Client: The target is a eukaryotic proteasome beta subunit: MSVFTINGSAVLAMKGNDCVSIASDLRFGINRHTVMTDFPKTFEMGPGLFVGLAGLATDIQTVQQKLNFRMKMFELREGRKMRPNTFSTMLSHLLYERRFGPFFVNPIVAGYDYVENKPFISSMDLIGAITIPEDFVAAGTSEDSLMGMCEALWFENMNPEELFEATSQAIMNSFDRDSLAGWGAEVHIIEKHQVTTRRIKTRMD

The starting design is a 68-residue minibinder: GLLKVDIELEKDENGNPMLIVEIKDDDKVIKEIEIIKHYDDDGNLKKVVVIIYVFDGKEFKETHRFEV

Predicted starting complex, target first:
Amino acid sequence: MSVFTINGSAVLAMKGNDCVSIASDLRFGINRHTVMTDFPKTFEMGPGLFVGLAGLATDIQTVQQKLNFRMKMFELREGRKMRPNTFSTMLSHLLYERRFGPFFVNPIVAGYDYVENKPFISSMDLIGAITIPEDFVAAGTSEDSLMGMCEALWFENMNPEELFEATSQAIMNSFDRDSLAGWGAEVHIIEKHQVTTRRIKTRMD
Amino acid sequence: GLLKVDIELEKDENGNPMLIVEIKDDDKVIKEIEIIKHYDDDGNLKKVVVIIYVFDGKEFKETHRFEV
Repeated sequence: MSVFTINGSAVLAMKGNDCVSIASDLRFGINRHTVMTDFPKTFEMGPGLFVGLAGLATDIQTVQQKLNFRMKMFELREGRKMRPNTFSTMLSHLLYERRFGPFFVNPIVAGYDYVENKPFISSMDLIGAITIPEDFVAAGTSEDSLMGMCEALWFENMNPEELFEATSQAIMNSFDRDSLAGWGAEVHIIEKHQVTTRRIKTRMD
Repeated sequence: GLLKVDIELEKDENGNPMLIVEIKDDDKVIKEIEIIKHYDDDGNLKKVVVIIYVFDGKEFKETHRFEV
């Protein structure tokens, strides 16, 4: 048994045309036993900047709280919004500092870069090694099925509604292949001046 | 009654991070789940422990425990 399979998770981000999505499942469980279905794994860190955290629920909560503190300190010191790439670098350093006793999380960053005027996604392993893809990225126990769905559903230059549909189809269809994730999804569509959040219900088992 | 779930991040008596999940029936805790990261004296991760307690009407009993 791996630490990453105690709770289970699905986290996904996709890039569109001047927009980006990030989504997670809603399950909190212990092994095969589902405890609750209102446990989103995506967190708004600032205007148009989100992180998704897949992994051990204890560490999801720890990292999310540490990030909230770091964001408050940055805003006080700098008086500006943190850009997505800067946030990714800061998170990478936070994870790497604990490399010998790591947080068991795989983060996904999604946001709109207000300086470059374009969407941004990145992912990291548990010690902060960053990847910055052009299209999509997934994490959690559902990673392989999510990536497979994204390969089939993603296409260049999706508008916000196409992006929502592709993201929703990818995450909801992945649940059929992973009993450790699911029970609905929360999807954020991030545009330059607005974020739209929707929840998708799934069939109860 | 009405079931509610509360999730808190705590530390155990040795300072190890512990997630506590409480399931409540009409504000009475009926089940508690703990997910604890145990560190050795050098600060290295030793194990992750999951413990489940269930209220049987008189006291909380440990019903499940495992380590990873």

Where do they meet?

Consultant: The binder's strands and a loop cover the target's N-terminal residues, a strand region around Phe28 and Ile30, the helix carrying Thr58 and Gln61, and the stretch from Arg98 to Phe104. Every structure and binding outcome here is computed, and none is measured.

Client: Take I7F, L9A and L45F together. Ile7 touches the target's Met36 and Phe39, Leu9 its Gln61 and Thr62, and Leu45 its Phe104. Is this variant the better binder?

Consultant: Yes, predicted better, and it becomes the working design. Phe7 adds the target's Phe28, while Phe45 adds Val3 and a backbone hydrogen bond with Phe100. Ala9 has no steady contact, and the binder's Leu19 and Lys37 lose target Phe28 and Leu56, respectively. The rings may cover hydrophobic surface better, but no substitution can take sole credit.

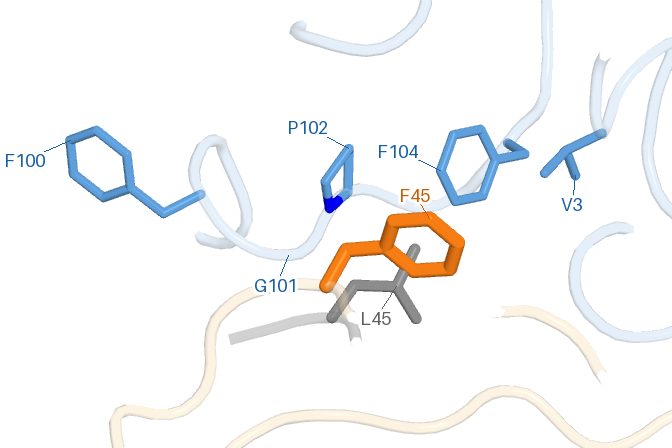
L45F beside target Val3, Phe100 and Phe104, with the old side chain gray, the new one orange and target residues blue. Dashes in these pictures mark polar contacts in a single prediction; only those that persist from model to model count as bonds in the text.

Client: Lys37 forms a salt bridge with the target's Asp59, hydrogen-bonds to its Pro102 backbone, touches Phe104 and lies near Arg98. Which way does K37V shift affinity?

Consultant: Upward, by prediction, so it carries forward. Val37 rests against target Thr58, and the binder's Ile35 gains target Leu56. Removing a positive charge near Arg98 and improving nonpolar packing may outweigh the lost salt bridge.

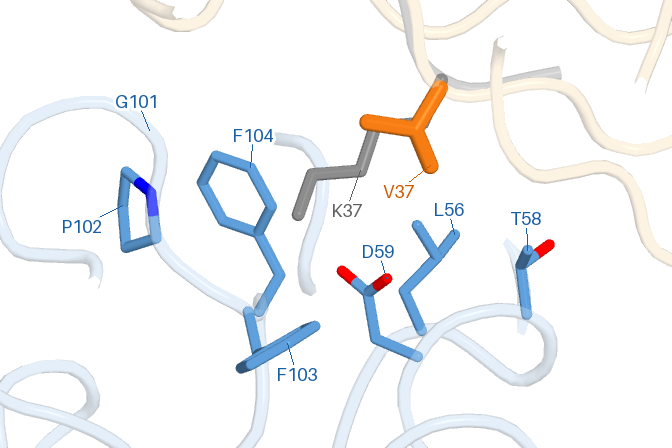
K37V with target Thr58, Asp59 and Pro102.

Client: Leu19 contacts target Ala57 and Thr58, Phe45 contacts Phe100 and Phe104, and Phe66 contacts Ile30. With L19V, F45V and F66L, binding stays about equal: true or false?

Consultant: False; it is predicted to be far worse, with no reliable placement on the target. All three side chains shrink, which could leave gaps.

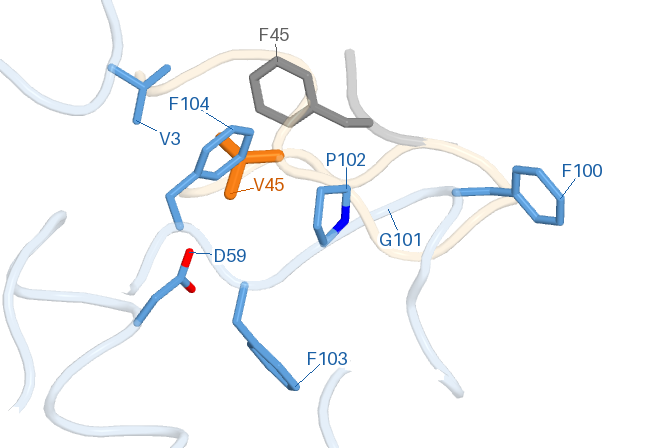
F45V overlaid on the earlier pose, near target Phe100 and Phe104.

Client: I'm tempted to skip V37T, Y39N and V48F. Val37 touches target Thr58, Tyr39 touches Gly101, and Val48 touches Val3, Ile6 and Leu56. Would I miss a better binder?

Consultant: No, predicted binding falls steeply and the pose becomes uncertain. Phe48 may crowd a space that suits valine, though either polar substitution could also contribute.

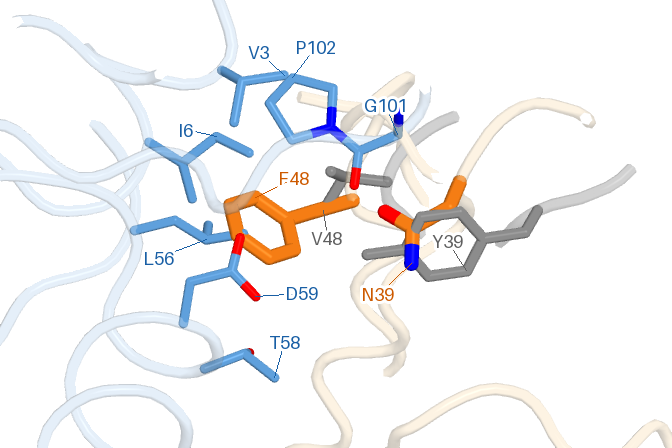
V48F and Y39N on the earlier pose, with target Val3, Ile6, Leu56 and Gly101.

Client: Pro17 grazes target Thr58, Ile33 meets Ile30 and Val35, and Tyr39 meets Gly101. Could P17A, I33L and Y39L tighten the hold?

Consultant: No, the modelled hold is far looser, without a dependable pose. Leucine branches differently from isoleucine and lacks tyrosine's ring and hydroxyl, so either site might fit less well.

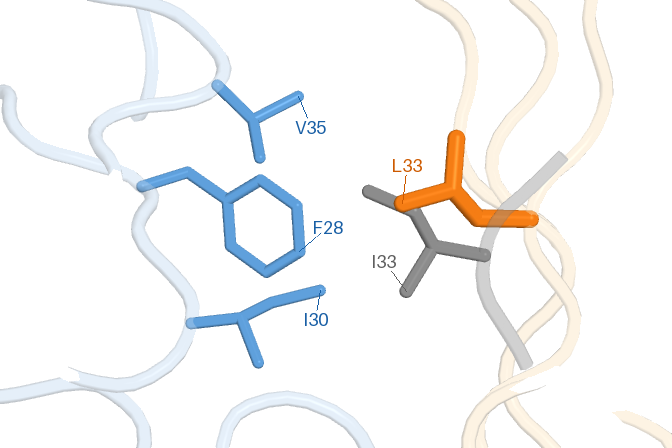
I33L beside target Phe28, Ile30 and Val35.

Client: How would binding shift with E8Y, P17I and V68A? Glu8 has no lasting contact, Pro17 skims target Thr58, and Val68 sits against its Met1, Ser2, Val3 and Ile6.

Consultant: It is expected to weaken sharply, and no clear pose emerges. Alanine probably covers the target's N-terminus poorly, but the other substitutions could matter too.

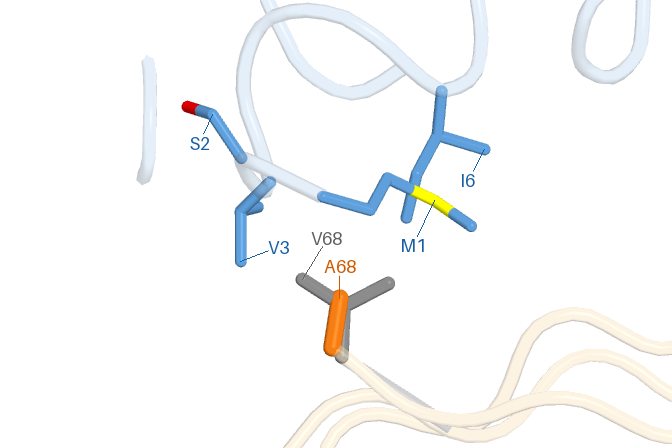
V68A with target Met1, Ser2, Val3 and Ile6.

Client: Ala9 only brushes the target's Gln61 and Gln65. Does A9M make a better binder?

Consultant: Yes, predicted better, and it joins the working design. Met9 lies against target Gln61, and the binder's Phe66 gains target Met1. The longer, flexible side chain plausibly reaches helix surface that alanine leaves uncovered.

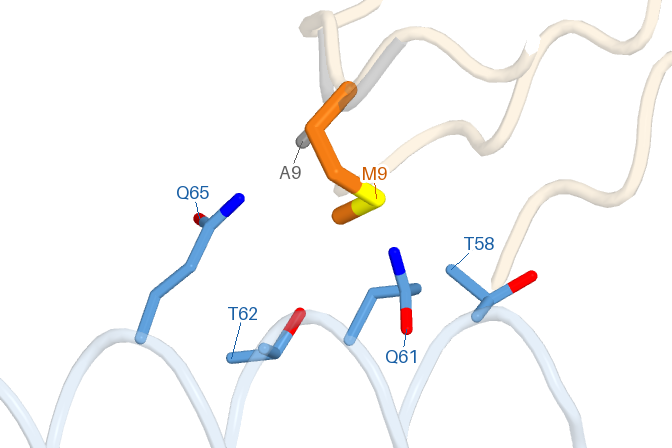
A9M beside target Gln61 and Gln65.

Client: Tyr39 now hydrogen-bonds to target Arg98 and rests on Gly101. In which direction does Y39Q move affinity?

Consultant: Downward, in the prediction. Gln39 makes only glancing contact with both. Glutamine can form hydrogen bonds, but apparently lacks the reach and flat surface that tyrosine offers here.

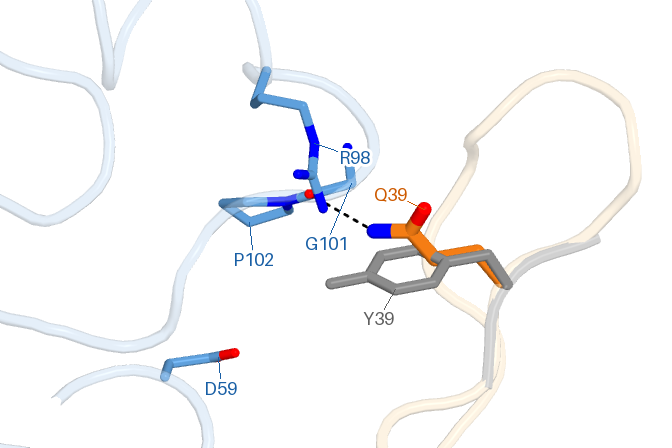
Y39Q with target Arg98 and Gly101.

Client: Phe45 engages target Phe100 and Phe104, Phe66 covers Met1 and Ile30, and Val68 covers the N-terminus. I claim that F45H, F66Q and V68F leave binding about equal. True?

Consultant: False; computed binding is far worse. His45 hydrogen-bonds to target Asp59 and the Gly101 backbone, and Phe68 keeps valine's partners, but Gln66 merely skims Asn31. Despite some gains elsewhere, the binder's Phe7, Tyr39 and Val48 lose target Phe28, Gly101 and Ile6, respectively. The new polar bonds seem not to repay the lost packing.

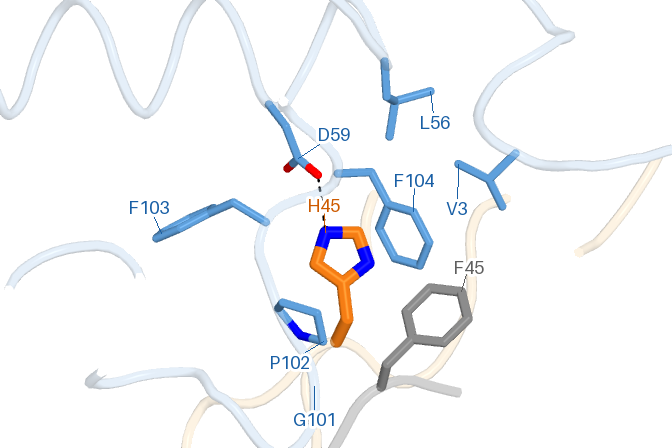
F45H with target Asp59, Gly101 and Phe104.

Client: Phe7 touches target Phe28, Met36 and Phe39, Phe45 touches Phe100 and Phe104, and Phe66 touches Met1 and Ile30. Would dropping the design with F7A, F45L and F66L cost me a better binder?

Consultant: No, it is predicted to bind far worse and has no settled pose. Leu45 was compatible with the starting pose, so the combined loss of aromatic rings may be responsible.

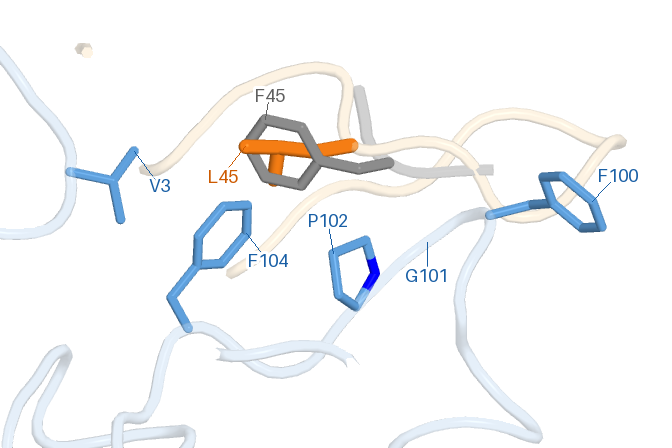
F45L near target Val3, Phe100 and Phe104.

Client: Ile23 touches target Val35. Ile35 contacts its Phe28 and Ile30, with a backbone hydrogen bond to Thr58, and Tyr39 engages Arg98 and Gly101. Could I23T, I35A and Y39F grip more tightly?

Consultant: No, the predicted grip is much looser and the placement unresolved. Hydrophobic bulk and tyrosine's hydroxyl go together, so their costs cannot be separated.

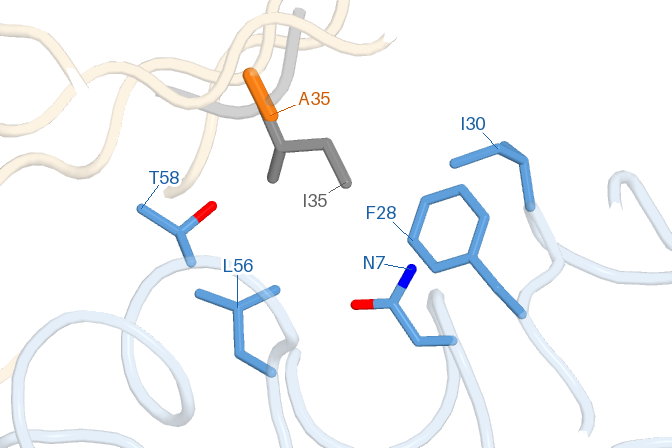
I35A superimposed on the earlier pose, with target Phe28, Ile30 and Thr58.

Client: What would I35P, N44S and F66Y do? Ile35 holds target Phe28, Ile30 and Thr58, Asn44 brushes Phe100 and Gly101, and Phe66 covers Met1 and Ile30.

Consultant: Predicted binding weakens greatly, with no trustworthy pose. Proline is a plausible culprit, since it lacks a backbone NH and tends to disrupt strands, but it is not tested alone.

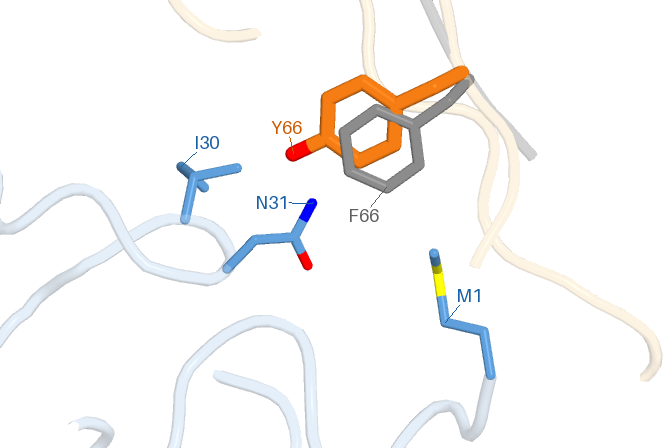
F66Y on the earlier pose, beside target Met1, Ile30 and Asn31.

Client: Phe45 lies against target Phe104 and shares a backbone hydrogen bond with Phe100. Is F45I alone an improvement?

Consultant: No, predicted far worse; this single substitution leaves the pose undetermined. Hydrophobicity alone seems insufficient. Isoleucine lacks the ring and, unlike the original leucine, branches next to the backbone, which may disturb the binder's loop.

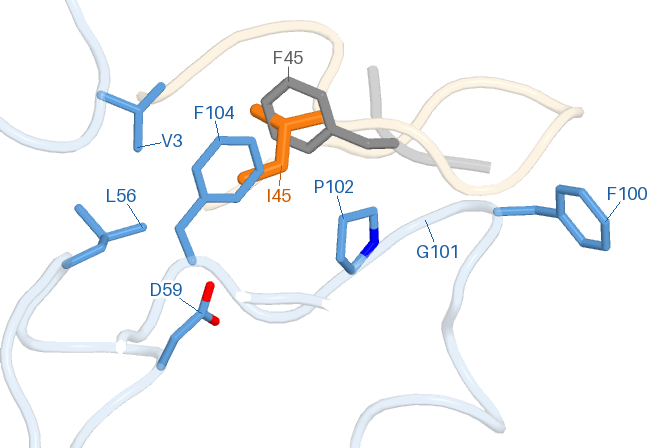
F45I with target Phe100, Gly101 and Phe104.

Client: Ile33 spans the target's Ile30 and Val35. Which way does I33V send affinity?

Consultant: Predicted affinity drops. Val33 keeps target Ile30 but loses Val35, suggesting that isoleucine's extra carbon is needed to reach both.

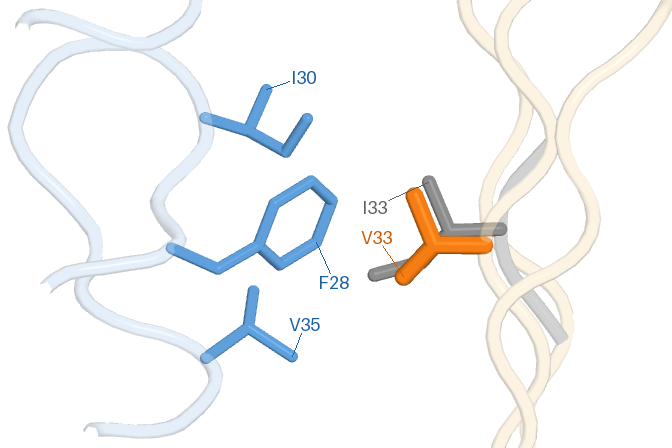
I33V beside target Ile30 and Val35.

Client: Leu19 meets target Ala57 and Thr58, Phe45 meets Phe100 and Phe104, and Val50 meets Ile6 and Ile30. True or false: L19V, F45V and V50I together match the working design?

Consultant: False; the variant is modelled as far weaker, with no convincing pose. Valine branches like isoleucine, so position 45 could suffice to explain it, leaving the other substitutions unjudged.

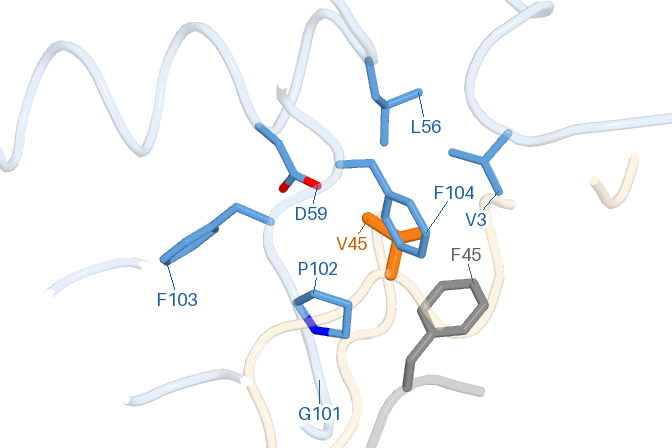
F45V laid over the earlier pose, near target Gly101, Pro102 and Phe104.

Client: Would I lose a better binder by omitting L19A, K31R and F45V? Leu19 rests on target Ala57 and Thr58, Lys31 grazes His33, and Phe45 holds Phe100 and Phe104.

Consultant: No, expected binding declines severely and the placement is unclear. Shrinking the hydrophobic residues seems a likelier cause than exchanging positive side chains at the edge.

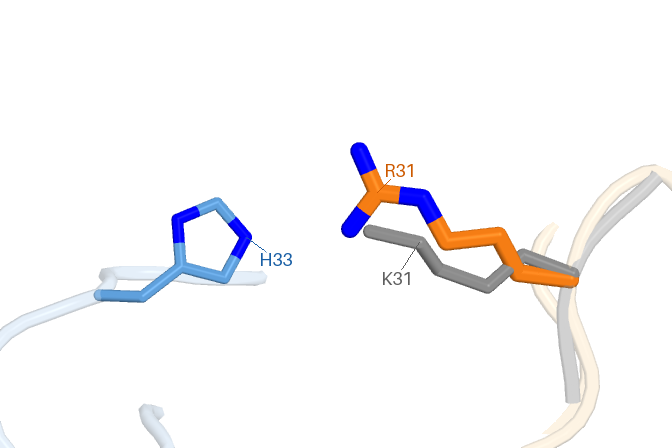
K31R on the earlier pose, beside target His33.

Client: Phe7 contacts target Phe28, Met36 and Phe39, Gly43 skims Phe100 and Gly101, and Val48 contacts Val3, Ile6 and Leu56. Could F7Y, G43A and V48N give a tighter hold?

Consultant: No, the computed hold is far looser, without a credible pose. Polar groups at positions 7 and 48 may be costly to bury, and alanine could restrict the loop.

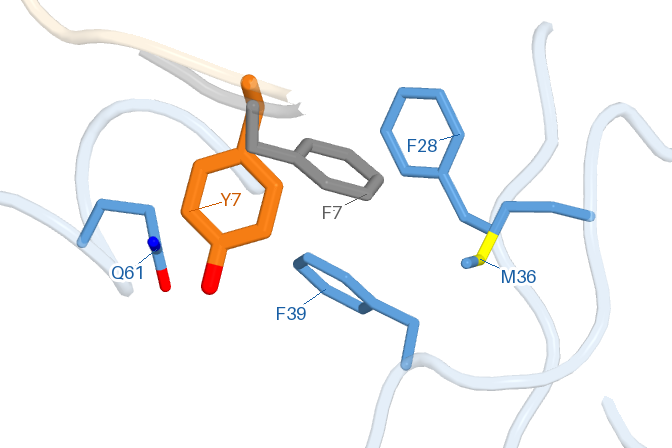
F7Y overlaid on the earlier pose, with target Phe28, Met36 and Phe39.

Client: Which design is best overall?

Consultant: The one carrying I7F, L9M, K37V and L45F, predicted to bind far better than the start, with a confidently modelled interface: GLLKVDFEMEKDENGNPMLIVEIKDDDKVIKEIEIIVHYDDDGNFKKVVVIIYVFDGKEFKETHRFEV

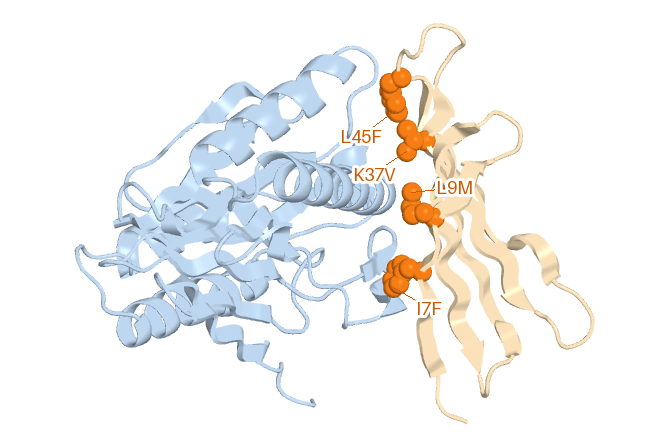
The final complex, with the target pale blue, the binder pale orange and side chains that differ from the start as orange spheres.

Client: What does this target want from a binder?

Consultant: The predictions favor a largely hydrophobic face with closely fitted side chains. Single substitutions support Met9 reaching the target's Gln61, Ile33 spanning its Ile30 and Val35, small nonpolar Val37 against Thr58, Tyr39 bonding to Arg98, and Phe45 against Phe104.

With less direct evidence, they favor Phe7, Leu19 and Ile35 over the target's strands and helix, and Val48, Val50, Phe66 and Val68 around its N-terminus and Ile30. They argue against lysine at binder position 37, valine at 33, glutamine at 39 and isoleucine at 45. Combined substitutions also counsel against shrinking the hydrophobic contacts, making them polar or putting proline in the third strand.